Designing an antibody Fv against an Agrococcus DUF1499 protein

A loop tryptophan, contacted by both antibody chains, marks this site on the DUF1499 domain-containing protein from Agrococcus. Every structure and effect on binding described here comes from computation rather than experiment.

Target sequence: MPASRTRVLEFPVDVNTALEASRHAVAAVIEGTPRVNGRTVTGSVRTSWASWGENLTLTVSDVANGSRITVRSASKMPTQFLDWGKHRKNLNRLQHELETAAHAHAAVIDPG

Starting Fv: VH: QVQLQESGPGLVKPSETLSLTCTVSGSSVSGTMSHWVRQPPGKGLEGLGVIDSEQNAMYNSALMSRVTISKDNSKSQVSLKMSSLTAADTAVYYCARWDDEKERLVWGQGTTVTVSS VL: DIQMTQSPSSLSASLGDRVTISCSASQGDYDDFNWYQQKPDGTVKLLIYYASKLQSGVPSRFSGSGSGTDYTLTISSLQPEDIATYYCQQMGSFSFTFGGGTKLEIK

Predicted starting complex, target first:
């Protein structure tokens, strides 16, 4: 399995608001158009001087008094088995964009 | 701060194999990709390939039959080998790397390689 | 293999002019599109990444635009220190391809 990191966040907003925040956050990080399928938002961070690129997956679910967003960053290079810091950077950027778009702070359930 | 230094023979003969080394210092040597780029005299930049800390590598398709990039993590070194040299391989050869702390691209000074009889 | 066609190959412009350099890719499936400046002393600096994002420390007179196969670099008001060769570069499908360069001179 290629390297990945997963952060679990909870927001005091409904699922539809969380889903739209997720669409915004992924669009901001990939600087392009995310793909939405149900309650899952995906996007591709492009190859750069820093990395082979990553696949981002945000999955939204209901919880009591809000919503949960599971935020995953996974290496596109199949034989990259270690995180060298880019996944954490992606998760930090996504959390920032989510909080901005949702107008709320996340409770970090699992920092990843 | 990341610092890069290329080293190599300077002058090589046609048909021989070029061996260059890029030594990385000044920051963590893990978790980044190292690139090789060259510039023939009076011409543009040409990417040669890239290697990550786990030896995954991609090469310029026009050169891939002659180019091998490897990494020695114990010495913080990245190597370039290019076989079957011709005069067209005369160039300044650079290594380059992204500096995550400064969020910028860092290039080595470059090393001049002349392929001549 | 992706071919990058950069135009013009050389350009002469006056101080204060708006300068535009074009780059076309042979295919439109690109992950990232960058612009670089190479000074006469050989020093190479990243100016623009993701087609339009200004690298930290780069003057705001530089801007990039484009999508698909066609991209441009613009210098809104040419300065003496902008004498350089400019390169576009595409990163996609684990490939790193540079354009042929545009040599910019001030007249």
């Amino acid at each position: 399995m290629p390297a990945s990191r997963t952060r679990v966040l909870e927001f005091p907003v409904d699922v539809n608001t969380a889903l739209e925040a997720s669409r915004h956050a992924v669009a901001a990080v990939i600087e392009g158009t995310p793909r939405v399928n149900g309650r899952t938002v995906t996007g591709s961070v492009r190859t750069s001087w820093a990395s082979w690129g990553e696949n981002l997956t945000l999955t939204v679910s209901d919880v009591a008094n809000g919503s949960r967003i599971t935020v995953r960053s996974a290496s596109k290079m199949p034989t990259q088995f270690l995180d060298w810091g880019k996944h954490r950077k992606n998760l930090n950027r996504l959390q920032h964009e989510l909080e901005t778009a949702a107008h709320a702070h996340a409770a970090v359930i699992d920092p990843g | 701060q990341v610092q890069l230094q290329e080293s190599g023979p300077g002058l090589v003969k046609p048909s021989e194999t070029l061996s260059l080394t890029c030594t990385v210092s000044g920051s963590s040597v893990s978790g980044t990709m190292s690139h090789w780029v060259r510039q023939p005299p009076g011409k543009g930049l040409e990417g040669l390939g890239v290697i990550d800390s786990e030896q995954n590598a991609m090469y310029n398709s026009a050169l891939m039959s002659r180019v091998t990039i490897s990494k020695d993590n114990s010495k913080s070194q990245v190597s370039l080998k290019m076989s079957s040299l011709t005069a067209a391989d005369t160039a300044v050869y650079y290594c380059a790397r992204w500096d995550d702390e400064k969020e910028r691209l860092v290039w080595g000074q470059g090393t001049t390689v002349t392929v001549s009889s | 293999d992706i071919q990058m066609t950069q135009s013009p190959s050389s350009l002469s412009a006056s101080l204060g002019d708006r300068v535009t350099i074009s780059c076309s890719a042979s295919q439109g499936d690109y992950d990232d599109f960058n612009w670089y400046q190479q000074k006469p002393d050989g020093t190479v600096k990243l100016l623009i990444y993701y087609a339009s994002k200004l690298q930290s420390g780069v003057p705001s007179r530089f801007s990039g635009s484009g999508s698909g196969t066609d991209y441009t670099l613009t210098i809104s008001s040419l300065q003496p220190e902008d004498i350089a060769t400019y390169y576009c570069q595409q990163m996609g499908s684990f490939s790193f391809t540079f354009g042929g360069g545009t040599k910019l001179e001030i007249k």

Binder residues are marked HC (heavy chain) or LC (light chain), and unmarked residues are the target's. Numbering is sequential along each chain. Initially that tryptophan, W49, lies among HC H35, HC W98, HC L105, LC Y36 and LC M91. CDR-H2 meets W52 and residues between M77 and W84, while the light chain reaches E31 and R46.

What does LC Y49→R + LC F94→G do? The design ranks worse than the start and is set aside. Neither the framework tyrosine nor the CDR-L3 phenylalanine has a steady target contact beforehand, and the new complex cannot be modelled reliably, so contacts do not explain the result.

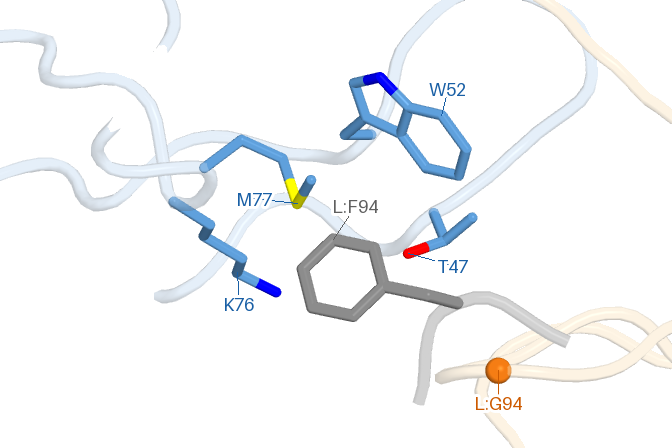
LC F94→G near target T47, W52, K76 and M77, with the old side chain gray, the new one orange and target residues blue. These views use one predicted model apiece and draw its polar contacts as dashes; only those that persist from model to model count as bonds in the text.

How does LC Y30→D + LC F33→L fare in CDR-L1? It is predicted to strengthen binding and becomes the running best. Where the tyrosine had no lasting contact, LC D30 rests against R46 and makes a backbone hydrogen bond to it. LC position 33 stays out of the interface. LC D32 gains contact with R46 and a hydrogen bond to the T47 backbone, while E31 trades a salt bridge with LC K53 for a hydrogen bond with LC Y49. An acid plausibly suits the nearby arginine, but neither substitution is tested alone.

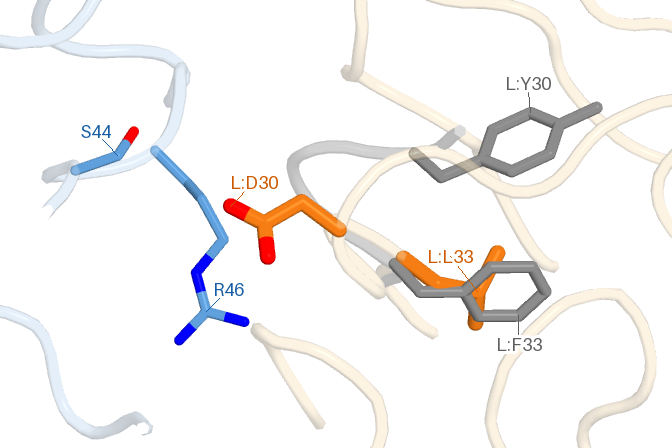
LC Y30→D + LC F33→L near target S44 and R46, with the old binder laid onto the new pose.

What follows from HC D52→F + HC W98→F? The design scores far below the running best. In CDR-H2, HC D52 had hydrogen-bonded to W52, and in CDR-H3, HC W98 had lain against W49 and A50. No dependable pose emerges, so losing that bond and shrinking the ring are only possible causes.

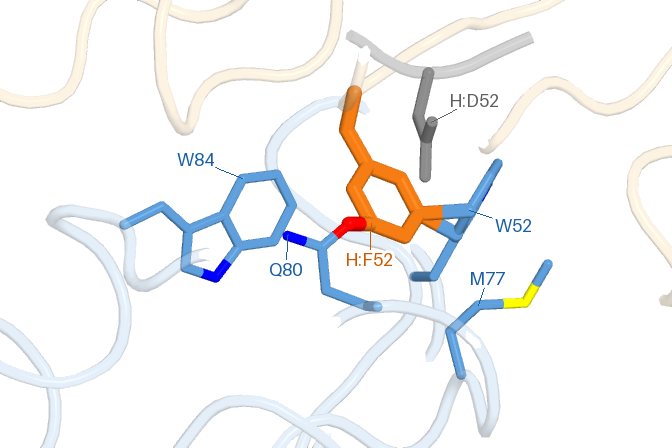
HC D52→F with target W52, M77, Q80 and W84.

What about HC L105→M + LC M91→P? The pair is computed to be unfavorable and is dropped. Methionine keeps the leucine's contact with W49, but the CDR-L3 proline touches T47 and S48 instead of S48 and W49. W49 gains a hydrogen bond with LC Q89 yet loses HC W98, and the CDR-L1 hydrogen bonds to R46 and T47 disappear. Short, rigid proline may change how the target loop sits.

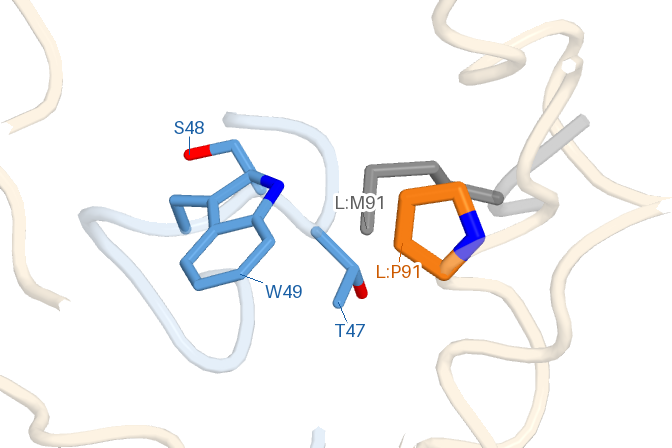
LC M91→P beside target T47, S48 and W49.

How does HC L105→F, in CDR-H3, do alone? It ranks far worse. Phenylalanine still touches W49, but HC A96 no longer does. The hydrogen bonds from LC D32 to T47 and LC Y49 to E31 vanish as LC K53 regains its salt bridge. The broad ring may be too bulky beside W49.

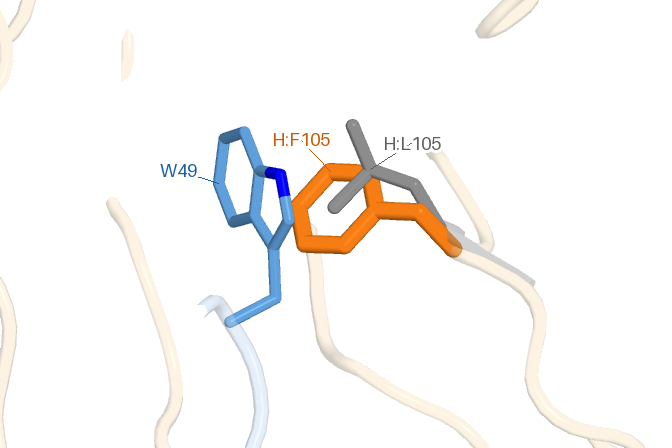
HC L105→F beside target W49.

What does the CDR-H3 charge reversal HC D100→R bring? It is predicted to weaken binding. Aspartate only grazed K89, whereas arginine lies against W84 and hydrogen-bonds to its backbone. HC E103 also gains a salt bridge to K89, and LC D31 a backbone hydrogen bond to R46. Losses apparently outweigh these gains: W49 gives up contact with HC A96 and a hydrogen bond with HC H35, and LC D32 releases T47.

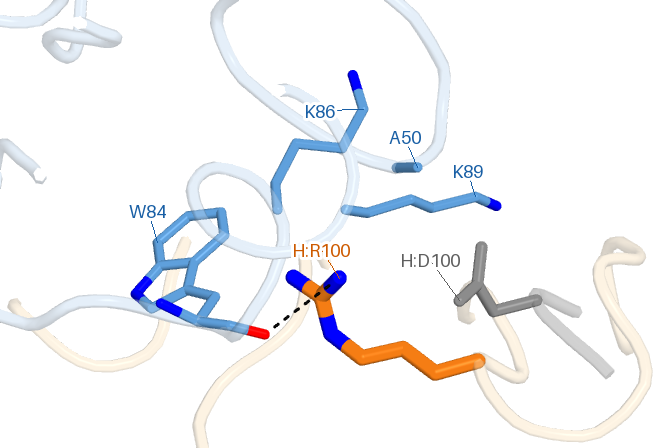
HC D100→R with target A50, W84, K86 and K89.

Where does HC L105→M + LC F94→V land? It scores far below the running best, in which LC F94 now touches T47, W52 and M77. Valine holds none of these, while methionine still meets W49. LC D32 loses T47 and LC Y49 loses E31, although salt bridges form to K89 and E31. The missing aromatic surface is a likely cost, but its share is not isolated.

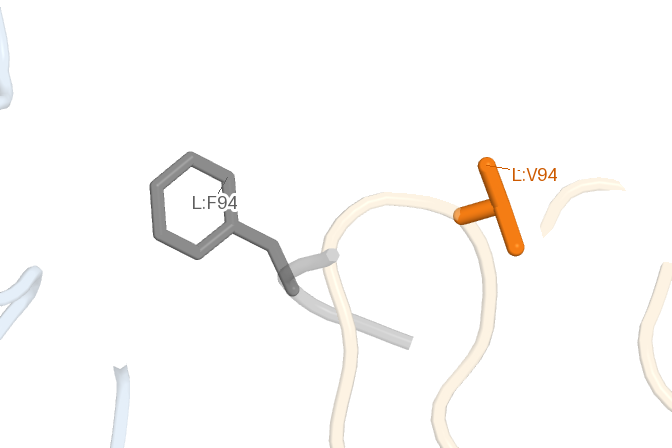
LC F94→V, with the old binder laid onto the new pose and no target residue close enough to draw.

What comes of HC N56→Y + LC Y49→L? This design is expected to be a much weaker binder. The CDR-H2 asparagine had hydrogen-bonded to both the side chain and backbone of T79. Tyrosine stays against M77 and T79 but loses those bonds and the W52 contact. Leucine gives up the hydrogen bond and packing with E31, and the LC D32 bond to T47 goes too. Either substitution may remove a well-placed polar group.

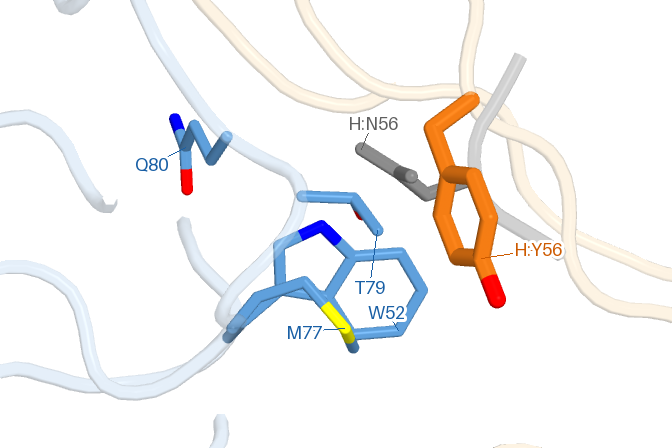
HC N56→Y with target W52, M77, T79 and Q80.

What happens with HC M33→L in CDR-H1? The design ranks better and becomes the running best. Methionine had touched A50, S51, W52 and W84, while leucine keeps only S51 and W52. HC T32 takes over A50, and HC H35 loses its hydrogen bond to the W49 backbone. The shorter, branched side chain may simply fit better, though the contacts give no clear reason.

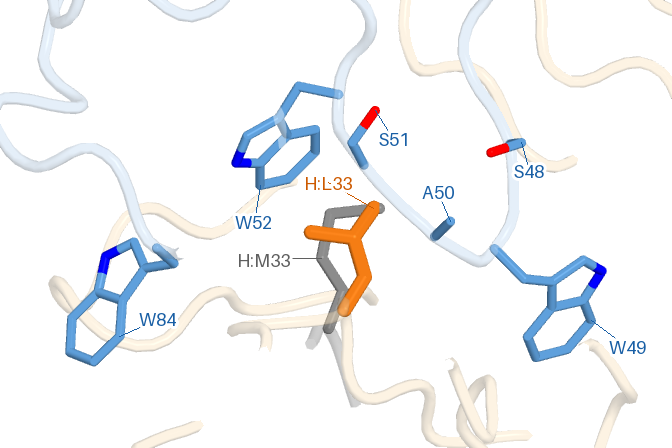
HC M33→L with target S48, W49, A50, S51, W52 and W84.

How does HC L33→F + HC S53→D compare? It is computed to be unfavorable, so neither substitution is kept. Phenylalanine adds W49 and W84 to the leucine's contacts, but HC T32 loses A50. In CDR-H2, aspartate only brushes W84, where serine had rested against it. Crowding or a charge beside the indole ring could be responsible.

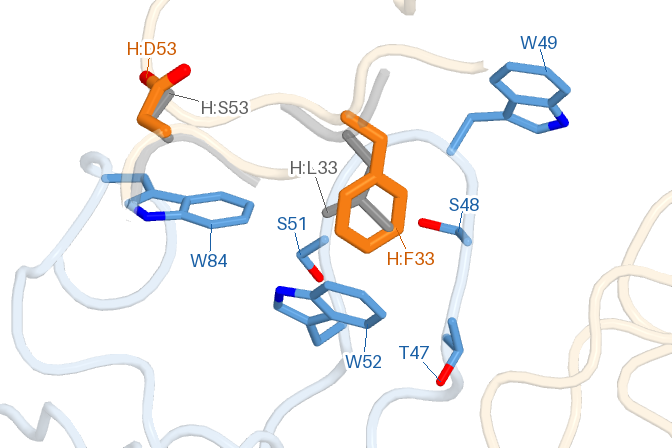
HC L33→F + HC S53→D with target T47, S48, W49, S51, W52 and W84.

What about HC S53→N + LC S52→D? The design scores above the running best and replaces it. Asparagine keeps the serine's contact with W84, and neighboring HC E54 gains a hydrogen bond to that tryptophan. LC position 52, in CDR-L2, has no steady contact before or after. The added bond may explain the gain, but either substitution could contribute.

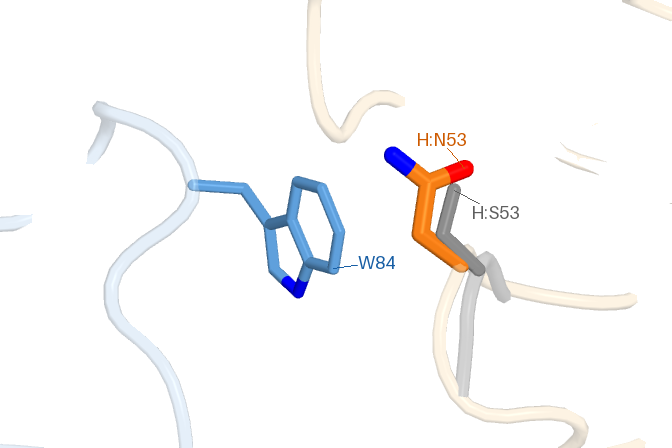
HC S53→N beside target W84.

What does HC D52→I + LC M91→S do? It ranks far worse, and the binder cannot be placed with confidence. Isoleucine cannot reproduce the aspartate's hydrogen bond to W52, and serine offers less surface than methionine did to S48 and W49. Both are plausible costs.

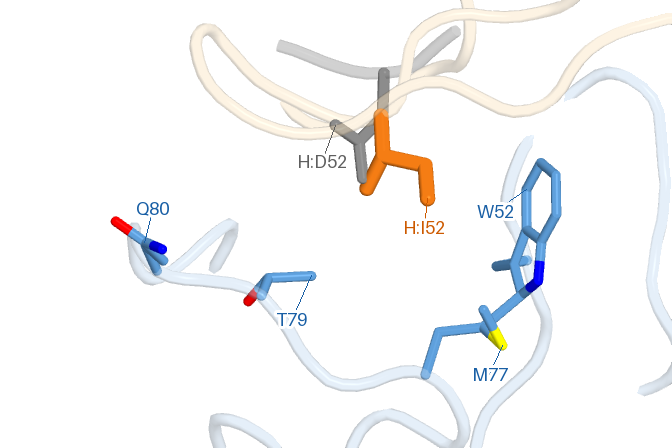
HC D52→I with target W52, M77, T79 and Q80.

How does HC T32→Y + LC D32→L fare? It is predicted to weaken binding. Threonine had touched only A50, whereas the CDR-H1 tyrosine meets S51, W52 and W84 and hydrogen-bonds to Q80 and the backbones of A50 and W52. In CDR-L1, leucine keeps R46 but loses the T47 bond. Also lost are the HC L33 backbone bond to W49, the HC E103 salt bridge and LC Y50 packing against E31. The new contacts seem unable to compensate.

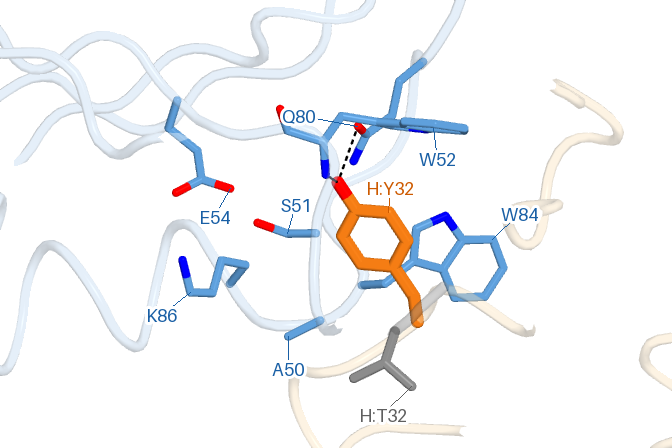
HC T32→Y with target residues including A50, S51, W52, Q80 and W84.

What follows from HC L105→I + LC Y49→K? The design ranks about the same, and the running best stays. Isoleucine touches W49 as leucine did, joined by HC W107, and lysine replaces the tyrosine's hydrogen bond to E31 with a salt bridge. The HC L33 backbone bond and HC E103 salt bridge are lost, so gains and losses may roughly cancel.

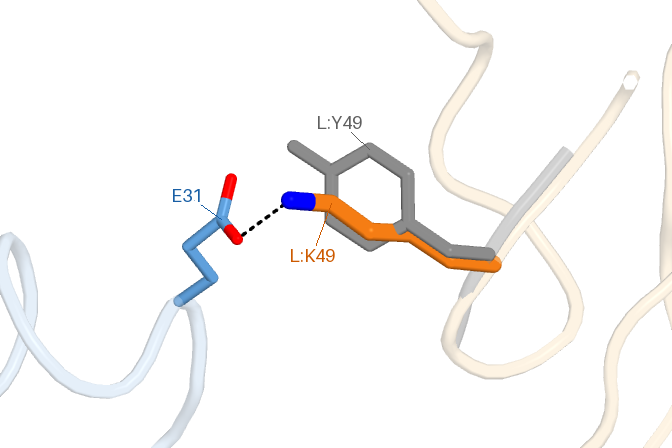
LC Y49→K beside target E31.

What does LC D32→L do alone? It scores below the running best. Leucine still touches R46, but its side chain cannot hydrogen-bond to the T47 backbone. LC M91 gains T47 and LC F96 gains S48, while LC Y50 loses E31. The HC L33 backbone bond and HC E103 salt bridge go again, but the previous design tolerates that, which suggests the T47 bond matters more.

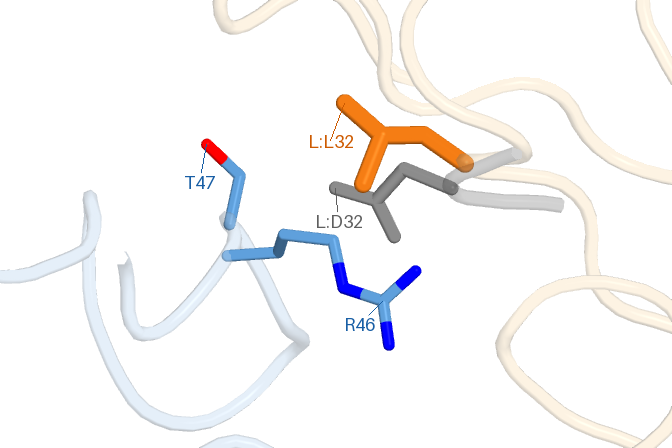
LC D32→L beside target R46 and T47.

The best design overall carries HC M33→L + HC S53→N + LC Y30→D + LC F33→L + LC S52→D. It ranks far better than the start, and its interface is predicted with confidence.

Final Fv: VH: QVQLQESGPGLVKPSETLSLTCTVSGSSVSGTLSHWVRQPPGKGLEGLGVIDNEQNAMYNSALMSRVTISKDNSKSQVSLKMSSLTAADTAVYYCARWDDEKERLVWGQGTTVTVSS VL: DIQMTQSPSSLSASLGDRVTISCSASQGDDDDLNWYQQKPDGTVKLLIYYADKLQSGVPSRFSGSGSGTDYTLTISSLQPEDIATYYCQQMGSFSFTFGGGTKLEIK

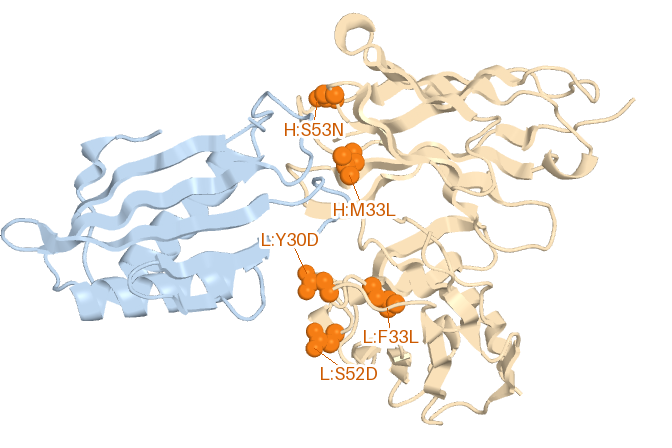
The final complex, with the target pale blue, the binder pale orange and side chains that differ from the start as orange spheres.

The predictions favor a close, largely hydrophobic fit around W49 and W52. HC W98, LC Y36, LC M91 and a medium-sized aliphatic residue at HC 105 surround W49, while leucine at HC 33 and an aromatic ring at LC 94 meet W52.

Around that core they favor polar partners: HC D52 for W52, HC N56 for T79, HC N53 and HC E54 near W84, and aspartates at LC 30 and LC 32 for R46 and the T47 backbone. Tyrosine, or perhaps lysine, at LC 49 suits E31, and acidic HC D100 and HC E103 face K89. Many of these preferences rest on paired substitutions or on modelled contacts alone.

The clearest things to avoid, each tested singly, are phenylalanine at HC 105, arginine at HC 100 and leucine at LC 32. Paired designs also argue against replacing HC D52 or HC N56 with bulkier, less polar residues, and against shrinking LC M91 or LC F94.